Student: How does a small protein grip a surface where greasy side chains lie among polar groups that are costly to bury without a partner? That is the problem posed by this site on ribosome-binding factor A from Spirochaetota, and the starting point is a 76-residue minibinder.

Target sequence: MPELRLKKVETLLQQEISIMINTNKVKDPRVSTLISVFRAEVSKDLNYAKIYVSGMVEEEQIEKSVHALNHAAGFIQAMLRKRLRIKKIPRLSFFQDRSIEEGFIINKKIEGLIS

Starting binder: SKEYEKVLDKALKDVKKKIKKLEKKSPDGDKAEILGIKVQKDGSAILIKFKIGDKEYFVNIIINGKKYLIILLEIN

Predicted structure:
């Protein structure tokens, strides 16, 4: 089932790249550690992946981070090969996620963390 | 989504426990205050920024099917 395989790879990239960024494994000061992968789109042949990111920083810092992540794309791919036991790690390109967030119920639950 | 809500509730309980532990370490008894929230469209990534006194924190909640991962960072 190729679609299930692609979704598993996309989820794995989302998780593992976010961990690398948040734990400062991408050692470039232009990459904020407050960036997260929001979505990964992997081509059917697993040759290419688009990585969409957002973060709890200003828009300018997100743009800076995306630029730096693209410069580090080969390094990130190589680190993923070392960390993951999948046959093929796609070539990575990074983009700012500009999708509209729809999480009113989730926001209410999060506000409840503090009360 | 009933499965998603169950996983989300478990993740948020875990985050709440982590926040309470941090509040106990605050020397002035400060309570957490949410500074911002970003949620990915399908709910698979949830970002929370909060503060306790002068210390700021970032939480990344990644939800994948029945599993979740929480990454918590102190900012500065």
């Amino acid at each position: 089932m190729p679609e299930l395989r692609l979704k598993k790879v996309e989820t794995l990239l989302q998780q593992e790249i976010s961990i690398m960024i948040n734990t400062n494994k991408v050692k470039d000061p232009r990459v904020s550690t407050l960036i997260s992968v929001f979505r990964a789109e992997v081509s059917k042949d697993l040759n290419y992946a688009k990585i969409y990111v957002s973060g709890m920083v200003e828009e300018e810092q997100i743009e800076k981070s995306v630029h730096a992540l693209n410069h580090a794309a080969g390094f990130i791919q190589a680190m993923l090969r070392k960390r993951l036991r999948i046959k093929k790690i796609p070539r990575l390109s990074f983009f700012q996620d500009r999708s509209i967030e729809e999480g009113f119920i989730i926001n209410k639950k999060i506000e409840g963390l503090i009360s | 989504s009933k499965e998603y809500e169950k996983v989300l509730d478990k993740a948020l309980k875990d985050v709440k426990k982590k926040i309470k532990k941090l509040e106990k370490k605050s020397p002035d008894g400060d309570k957490a205050e949410i500074l911002g929230i970003k949620v990915q469209k399908d709910g698979s990534a949830i970002l929370i920024k909060f503060k306790i006194g002068d210390k700021e924190y970032f939480v990344n909640i990644i939800i994948n099917g029945k599993k979740y991962l929480i990454i918590l960072l102190e900012i500065n």

Tutor: The binder's helix and early strands meet the target's helical stretch from I106 to I114, while its sheet also covers target L34, F38, M56 and the helix running through Q14 and N22. Every structure and binding effect here is computed, with nothing measured. Each candidate is compared with the parent, the best design so far, and a replacement is kept only if it improves on that parent.

Student: In which direction does I37Y push predicted binding?

Tutor: Nowhere; it stays about level. In the binder's first strand, I37 rests against target N107 and I110. Tyrosine keeps both neighbours and hydrogen-bonds to N107, but binder L8 loses target I106 and binder K49 loses target M56. Those losses may cancel the new bond.

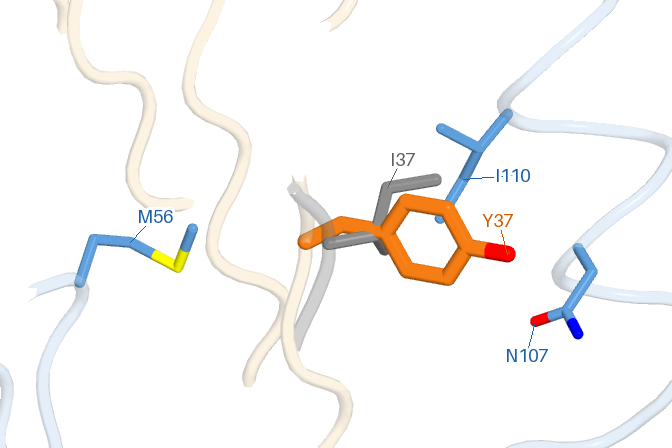
I37Y beside target M56, N107 and I110, with the old side chain gray, the new one orange and target residues blue. Throughout, dashed lines are the polar contacts of just the one model drawn; the text follows the consensus of the predictions, so the two can differ.

Student: True or false: A32G would cost the binder some of its predicted binding.

Tutor: False; binding is retained. The methyl of A32, in a loop, leans on target I114, which glycine only grazes. Binder I19 picks up I114, while binder I34 loses target I110. The methyl seems dispensable.

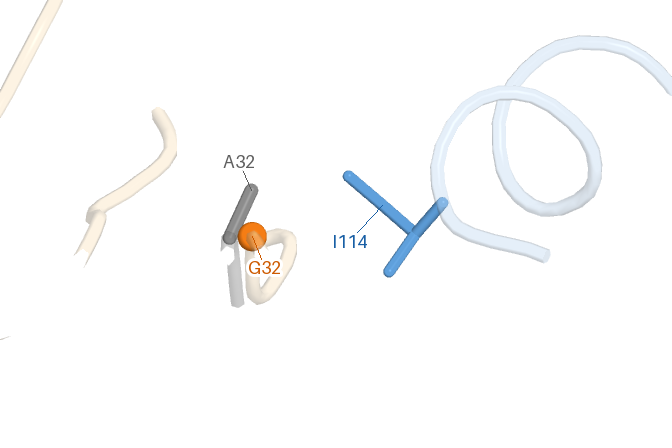
A32G next to target I114.

Student: If I48V were the only difference from the parent, would modelled binding remain the same?

Tutor: Yes, roughly. Valine is a carbon smaller, yet still reaches target I110 from the second strand, so it probably does the same nonpolar job. Binder K16 also gains a hydrogen bond to the backbone of target S115, with no evident benefit.

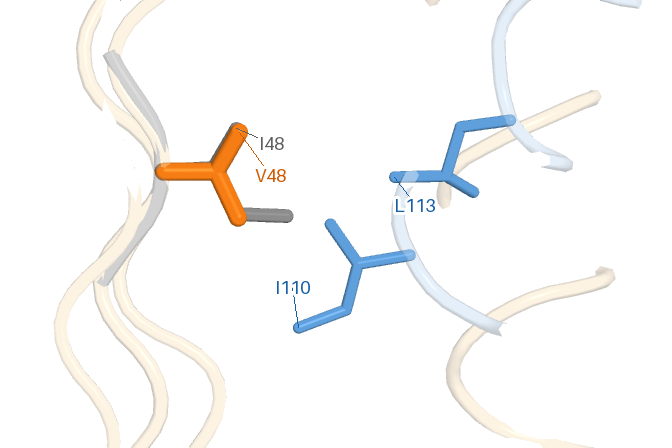
I48V with target I110 and L113.

Student: Hypothetically, would F58V make the binder worse or better?

Tutor: Worse, by prediction. F58, in the third strand, lays its ring against target L34 and M56. The valine candidate has no reliable modelled arrangement, so its contacts are unknown. I infer that a short branched side chain cannot cover that greasy patch as the ring does.

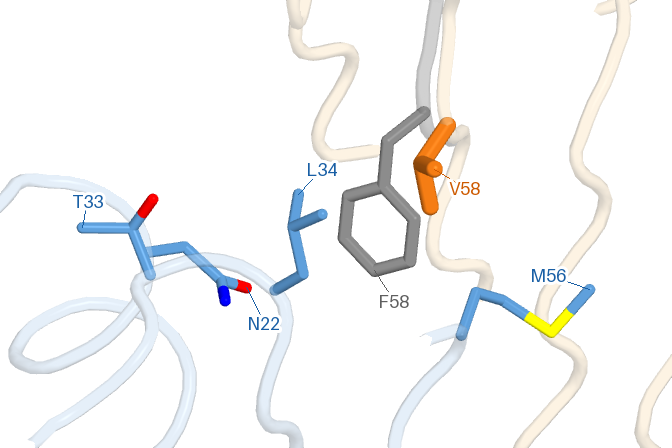
F58V among target N22, T33, L34 and M56.

Student: Should I expect S44Y to boost binding?

Tutor: No, expect little change. Loop residue S44 hydrogen-bonds to target Q14, whereas tyrosine hardly meets it. The contacts of binder L8 with target I106 and binder K49 with target M56 also go. The contacts don't explain why this costs so little, but the serine's bond appears optional.

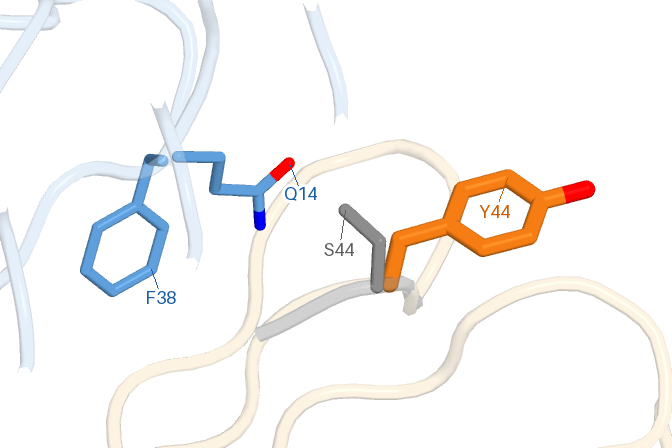
S44Y near target Q14 and F38.

Student: Gain, loss or no change from L47Y?

Tutor: A predicted loss. From the second strand, L47 nestles among target S36, F38, G55 and M56. With tyrosine, the binder cannot be placed with confidence. Leucine may fit this space closely, leaving no room for a long, rigid ring and its hydroxyl.

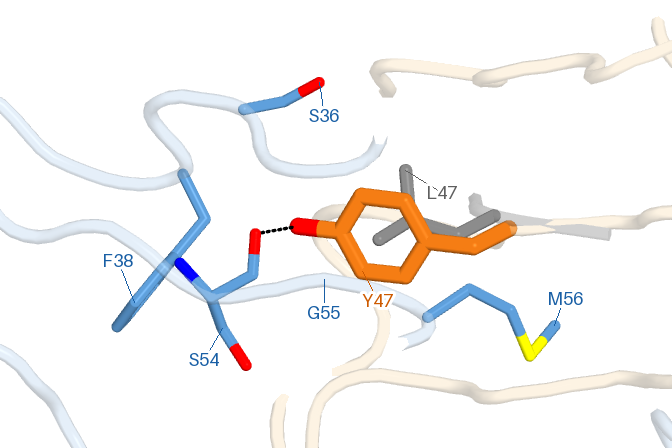
L47Y amid target S36, F38, S54, G55 and M56.

Student: Which way does N60K move computed binding?

Tutor: Sharply downward. N60, in the third strand, hydrogen-bonds to target N22 and S36, and the lysine complex is too uncertain to describe. An amide can both donate and accept hydrogen bonds. Lysine only donates, reaches farther and carries a charge, so it plausibly makes a poor partner for these neutral groups.

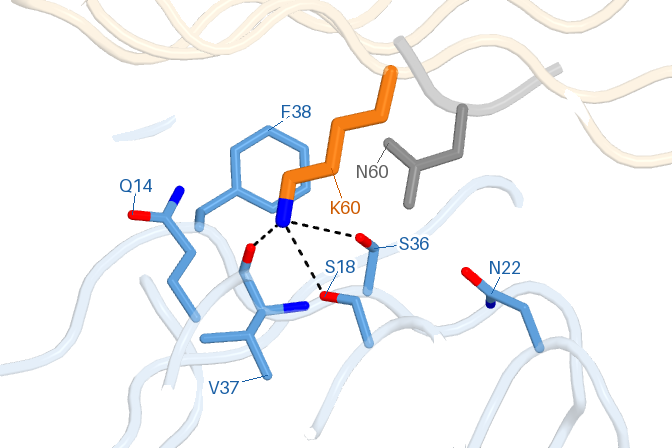
N60K with target Q14, S18, N22, S36, V37 and F38.

Student: True or false: G36Y would cost some binding.

Tutor: True, binding is predicted to drop. Binder G36, in the first strand, only brushes target M56, and tyrosine yields no trustworthy complex. A glycine with little contact need not mark a hole to fill: it may leave clearance or allow a backbone shape that tyrosine disturbs.

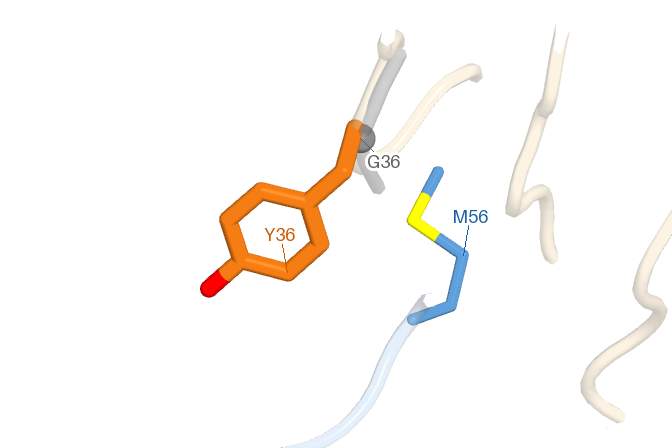
G36Y beside target M56.

Student: With A45K as the only difference, would predicted binding hold steady?

Tutor: No, it would fall steeply. A45, in the second strand, sets its methyl against target F38. No dependable binding geometry emerges for lysine. A long, charged side chain is probably hard to house in a spot that suits a compact nonpolar one.

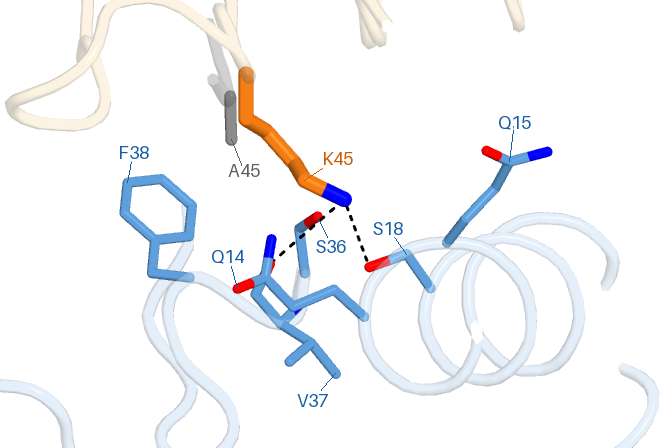
A45K facing target Q14, Q15, S18, S36, V37 and F38.

Student: Would L69M make the modelled binder worse or better?

Tutor: Neither, to any clear degree. In the fourth strand, leucine and methionine both lie against target Q15 and I19. They are similar in size and greasiness, and the exact shape seems to matter little here.

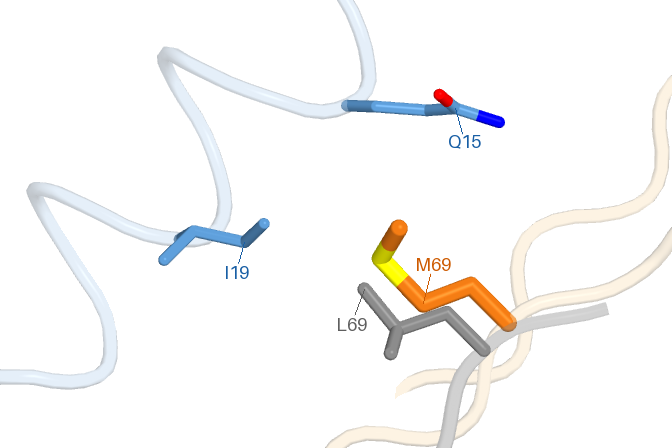
L69M against target Q15 and I19.

Student: Should I expect a boost from F58N?

Tutor: No, expect a large decline. The binder gives up the ring that covers target L34 and M56, and its position on the target becomes uncertain. Asparagine is small, like valine, but also polar, which may be why it fares even worse beside these nonpolar residues.

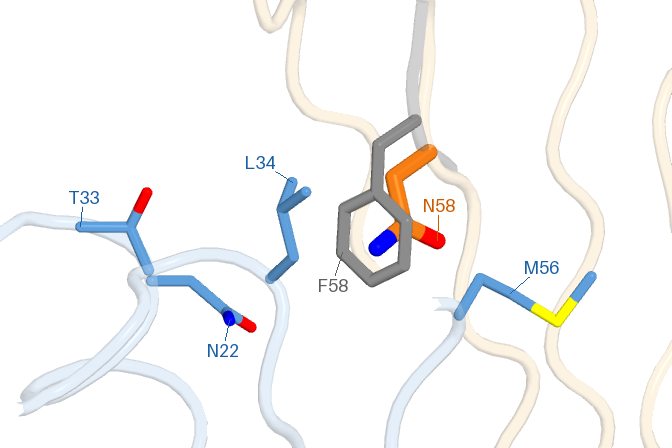
F58N with target N22, T33, L34 and M56.

Student: Is Q40N a gain, a loss or no change?

Tutor: A large predicted gain, and this candidate becomes the parent. Loop residue Q40 touches target F38 and hydrogen-bonds to its backbone, and N40 does the same, so the contacts don't account for the gain. One possibility is that the shorter amide makes its bond with less flexibility to surrender.

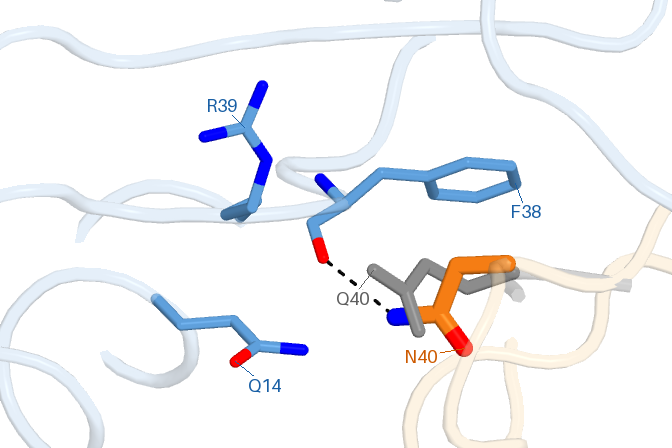
Q40N beside target Q14, F38 and R39.

Student: In which direction does A32R push the new parent's modelled binding?

Tutor: It stays about where it is. Alanine's loop contact with target I114 fades to a glancing one with arginine. Since glycine is tolerated too, this position probably contributes little, and a charge can likely stay in water.

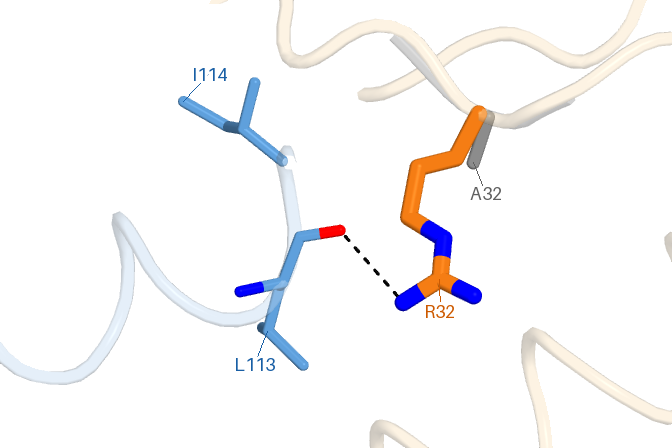
A32R near target L113 and I114.

Student: True or false: L73F would cost some binding.

Tutor: False; it gains predicted binding, and joins Q40N in the parent. In the fourth strand, L73 touches only target N22. Phenylalanine keeps that contact and extends to target T33 and L34, suggesting that a broad ring covers surface that leucine leaves unused.

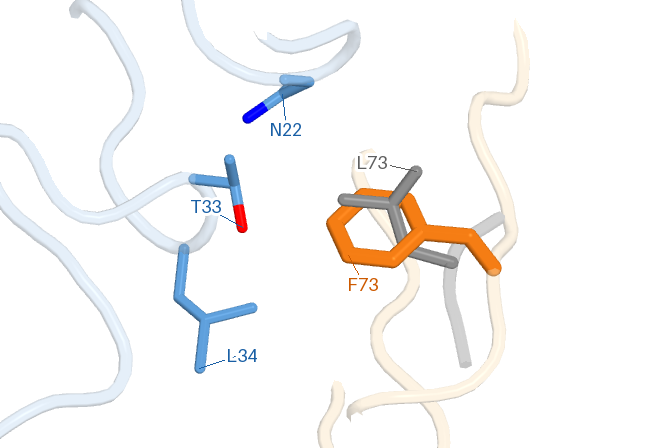
L73F with target N22, T33 and L34.

Student: If A45V were the only difference from that parent, would binding remain the same?

Tutor: No, it is expected to increase, so A45V is carried forward too. Valine keeps alanine's contact with target F38 and adds target Q14, although binder V15 loses target L113 and binder A32 loses target I114. Given the lysine result, this second-strand position seems to welcome a little more bulk if it stays compact and uncharged.

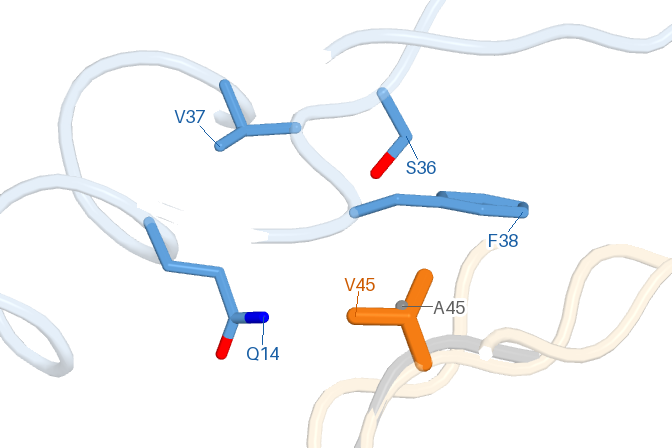
A45V among target Q14, S36, V37 and F38.

Student: Hypothetically, is the binder worse or better with F73H?

Tutor: Neither; the prediction is about level, so F73 stays. Histidine lets go of target N22 and L34, but still rests on target T33 and hydrogen-bonds to its backbone. Binder F58 picks up N22. A ring reaching T33 may be what counts, with the polar bond making up for lost packing.

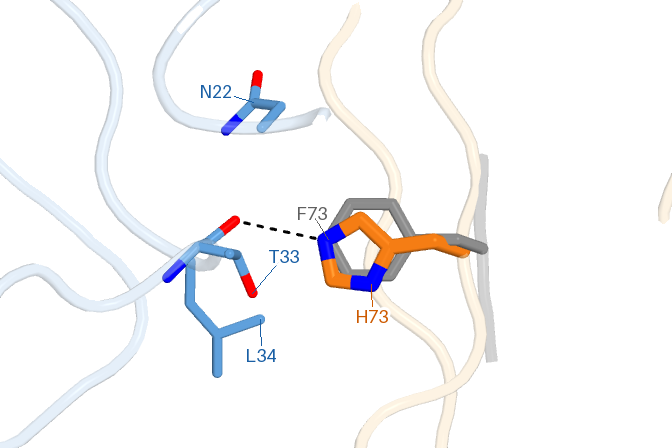
F73H alongside target N22, T33 and L34.

Student: Should I expect F58H to boost binding?

Tutor: No, expect a decline. Histidine still touches target L34 and M56, but contacts shift elsewhere. Binder L47 loses target S36, binder L69 loses target Q15, and binder N64 trades target T11 for a hydrogen bond to Q15. Binder V15 and K49 gain target L113 and M56, respectively. Taken with valine and asparagine, this suggests that position 58 needs both size and nonpolar character.

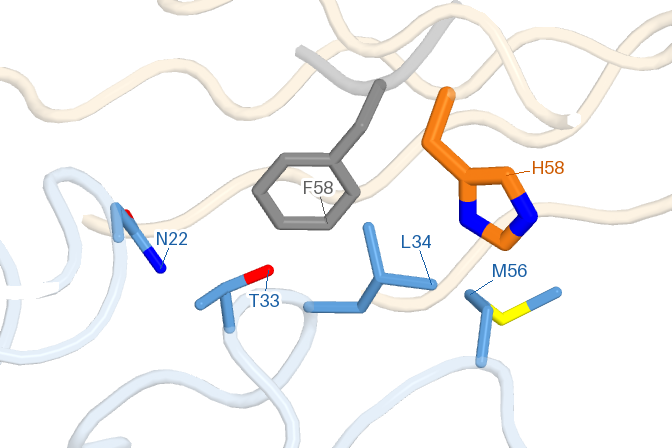
F58H facing target N22, T33, L34 and M56.

Student: Gain, loss or no change from L47V?

Tutor: A loss, as computed. Valine keeps target F38 and M56 but no longer reaches target S36 or G55. New contacts, of binder V15 with target L113, binder K38 with target F38 and binder K49 with target M56, don't compensate. Tyrosine seems too large here and valine too short.

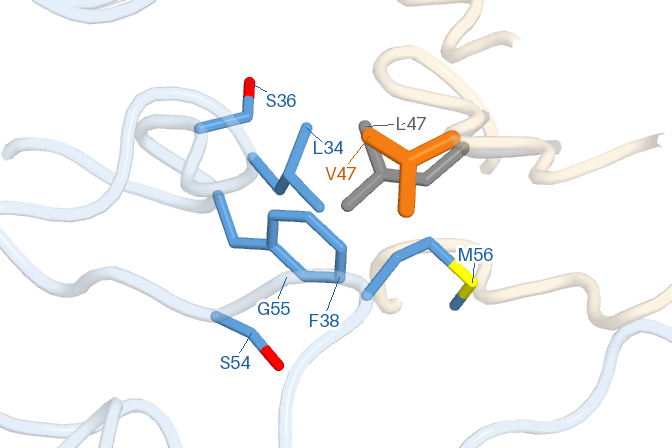
L47V with target L34, S36, F38, S54, G55 and M56.

Student: So which design comes out best overall?

Tutor: The one carrying Q40N+A45V+L73F. Its interface is modelled with confidence, and its predicted binding is far better than the starting binder's.

Final binder: SKEYEKVLDKALKDVKKKIKKLEKKSPDGDKAEILGIKVNKDGSVILIKFKIGDKEYFVNIIINGKKYLIILFEIN

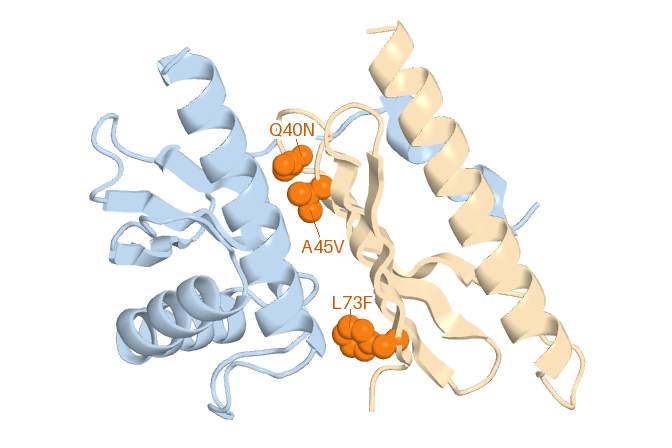
The whole final complex, with the target pale blue, the binder pale orange and side chains that differ from the start as orange spheres.

Student: What does this target want from a binder?

Tutor: The predictions favor a closely fitted sheet. Against target L34 and M56 they favor a large nonpolar ring, binder F58. Among target S36, F38, G55 and M56 they favor the intermediate size of binder L47, and against target Q14 and F38, the compact binder V45. A ring at binder position 73, phenylalanine or histidine, reaches target T33. Short amides suit the polar partners: binder N60 for target N22 and S36, and binder N40 for the backbone of target F38.

Target I106, I110, L113 and I114 are covered by mostly nonpolar binder side chains, and binder D9 forms a salt bridge with target K109, though most of these binder positions go untested. Binder positions 32, 37, 44, 48 and 69 tolerate the replacements tried without gaining from them.

The predictions argue against lysine at binder positions 45 and 60, tyrosine at 36 and 47, a shorter side chain at 47, and a smaller or more polar one at 58.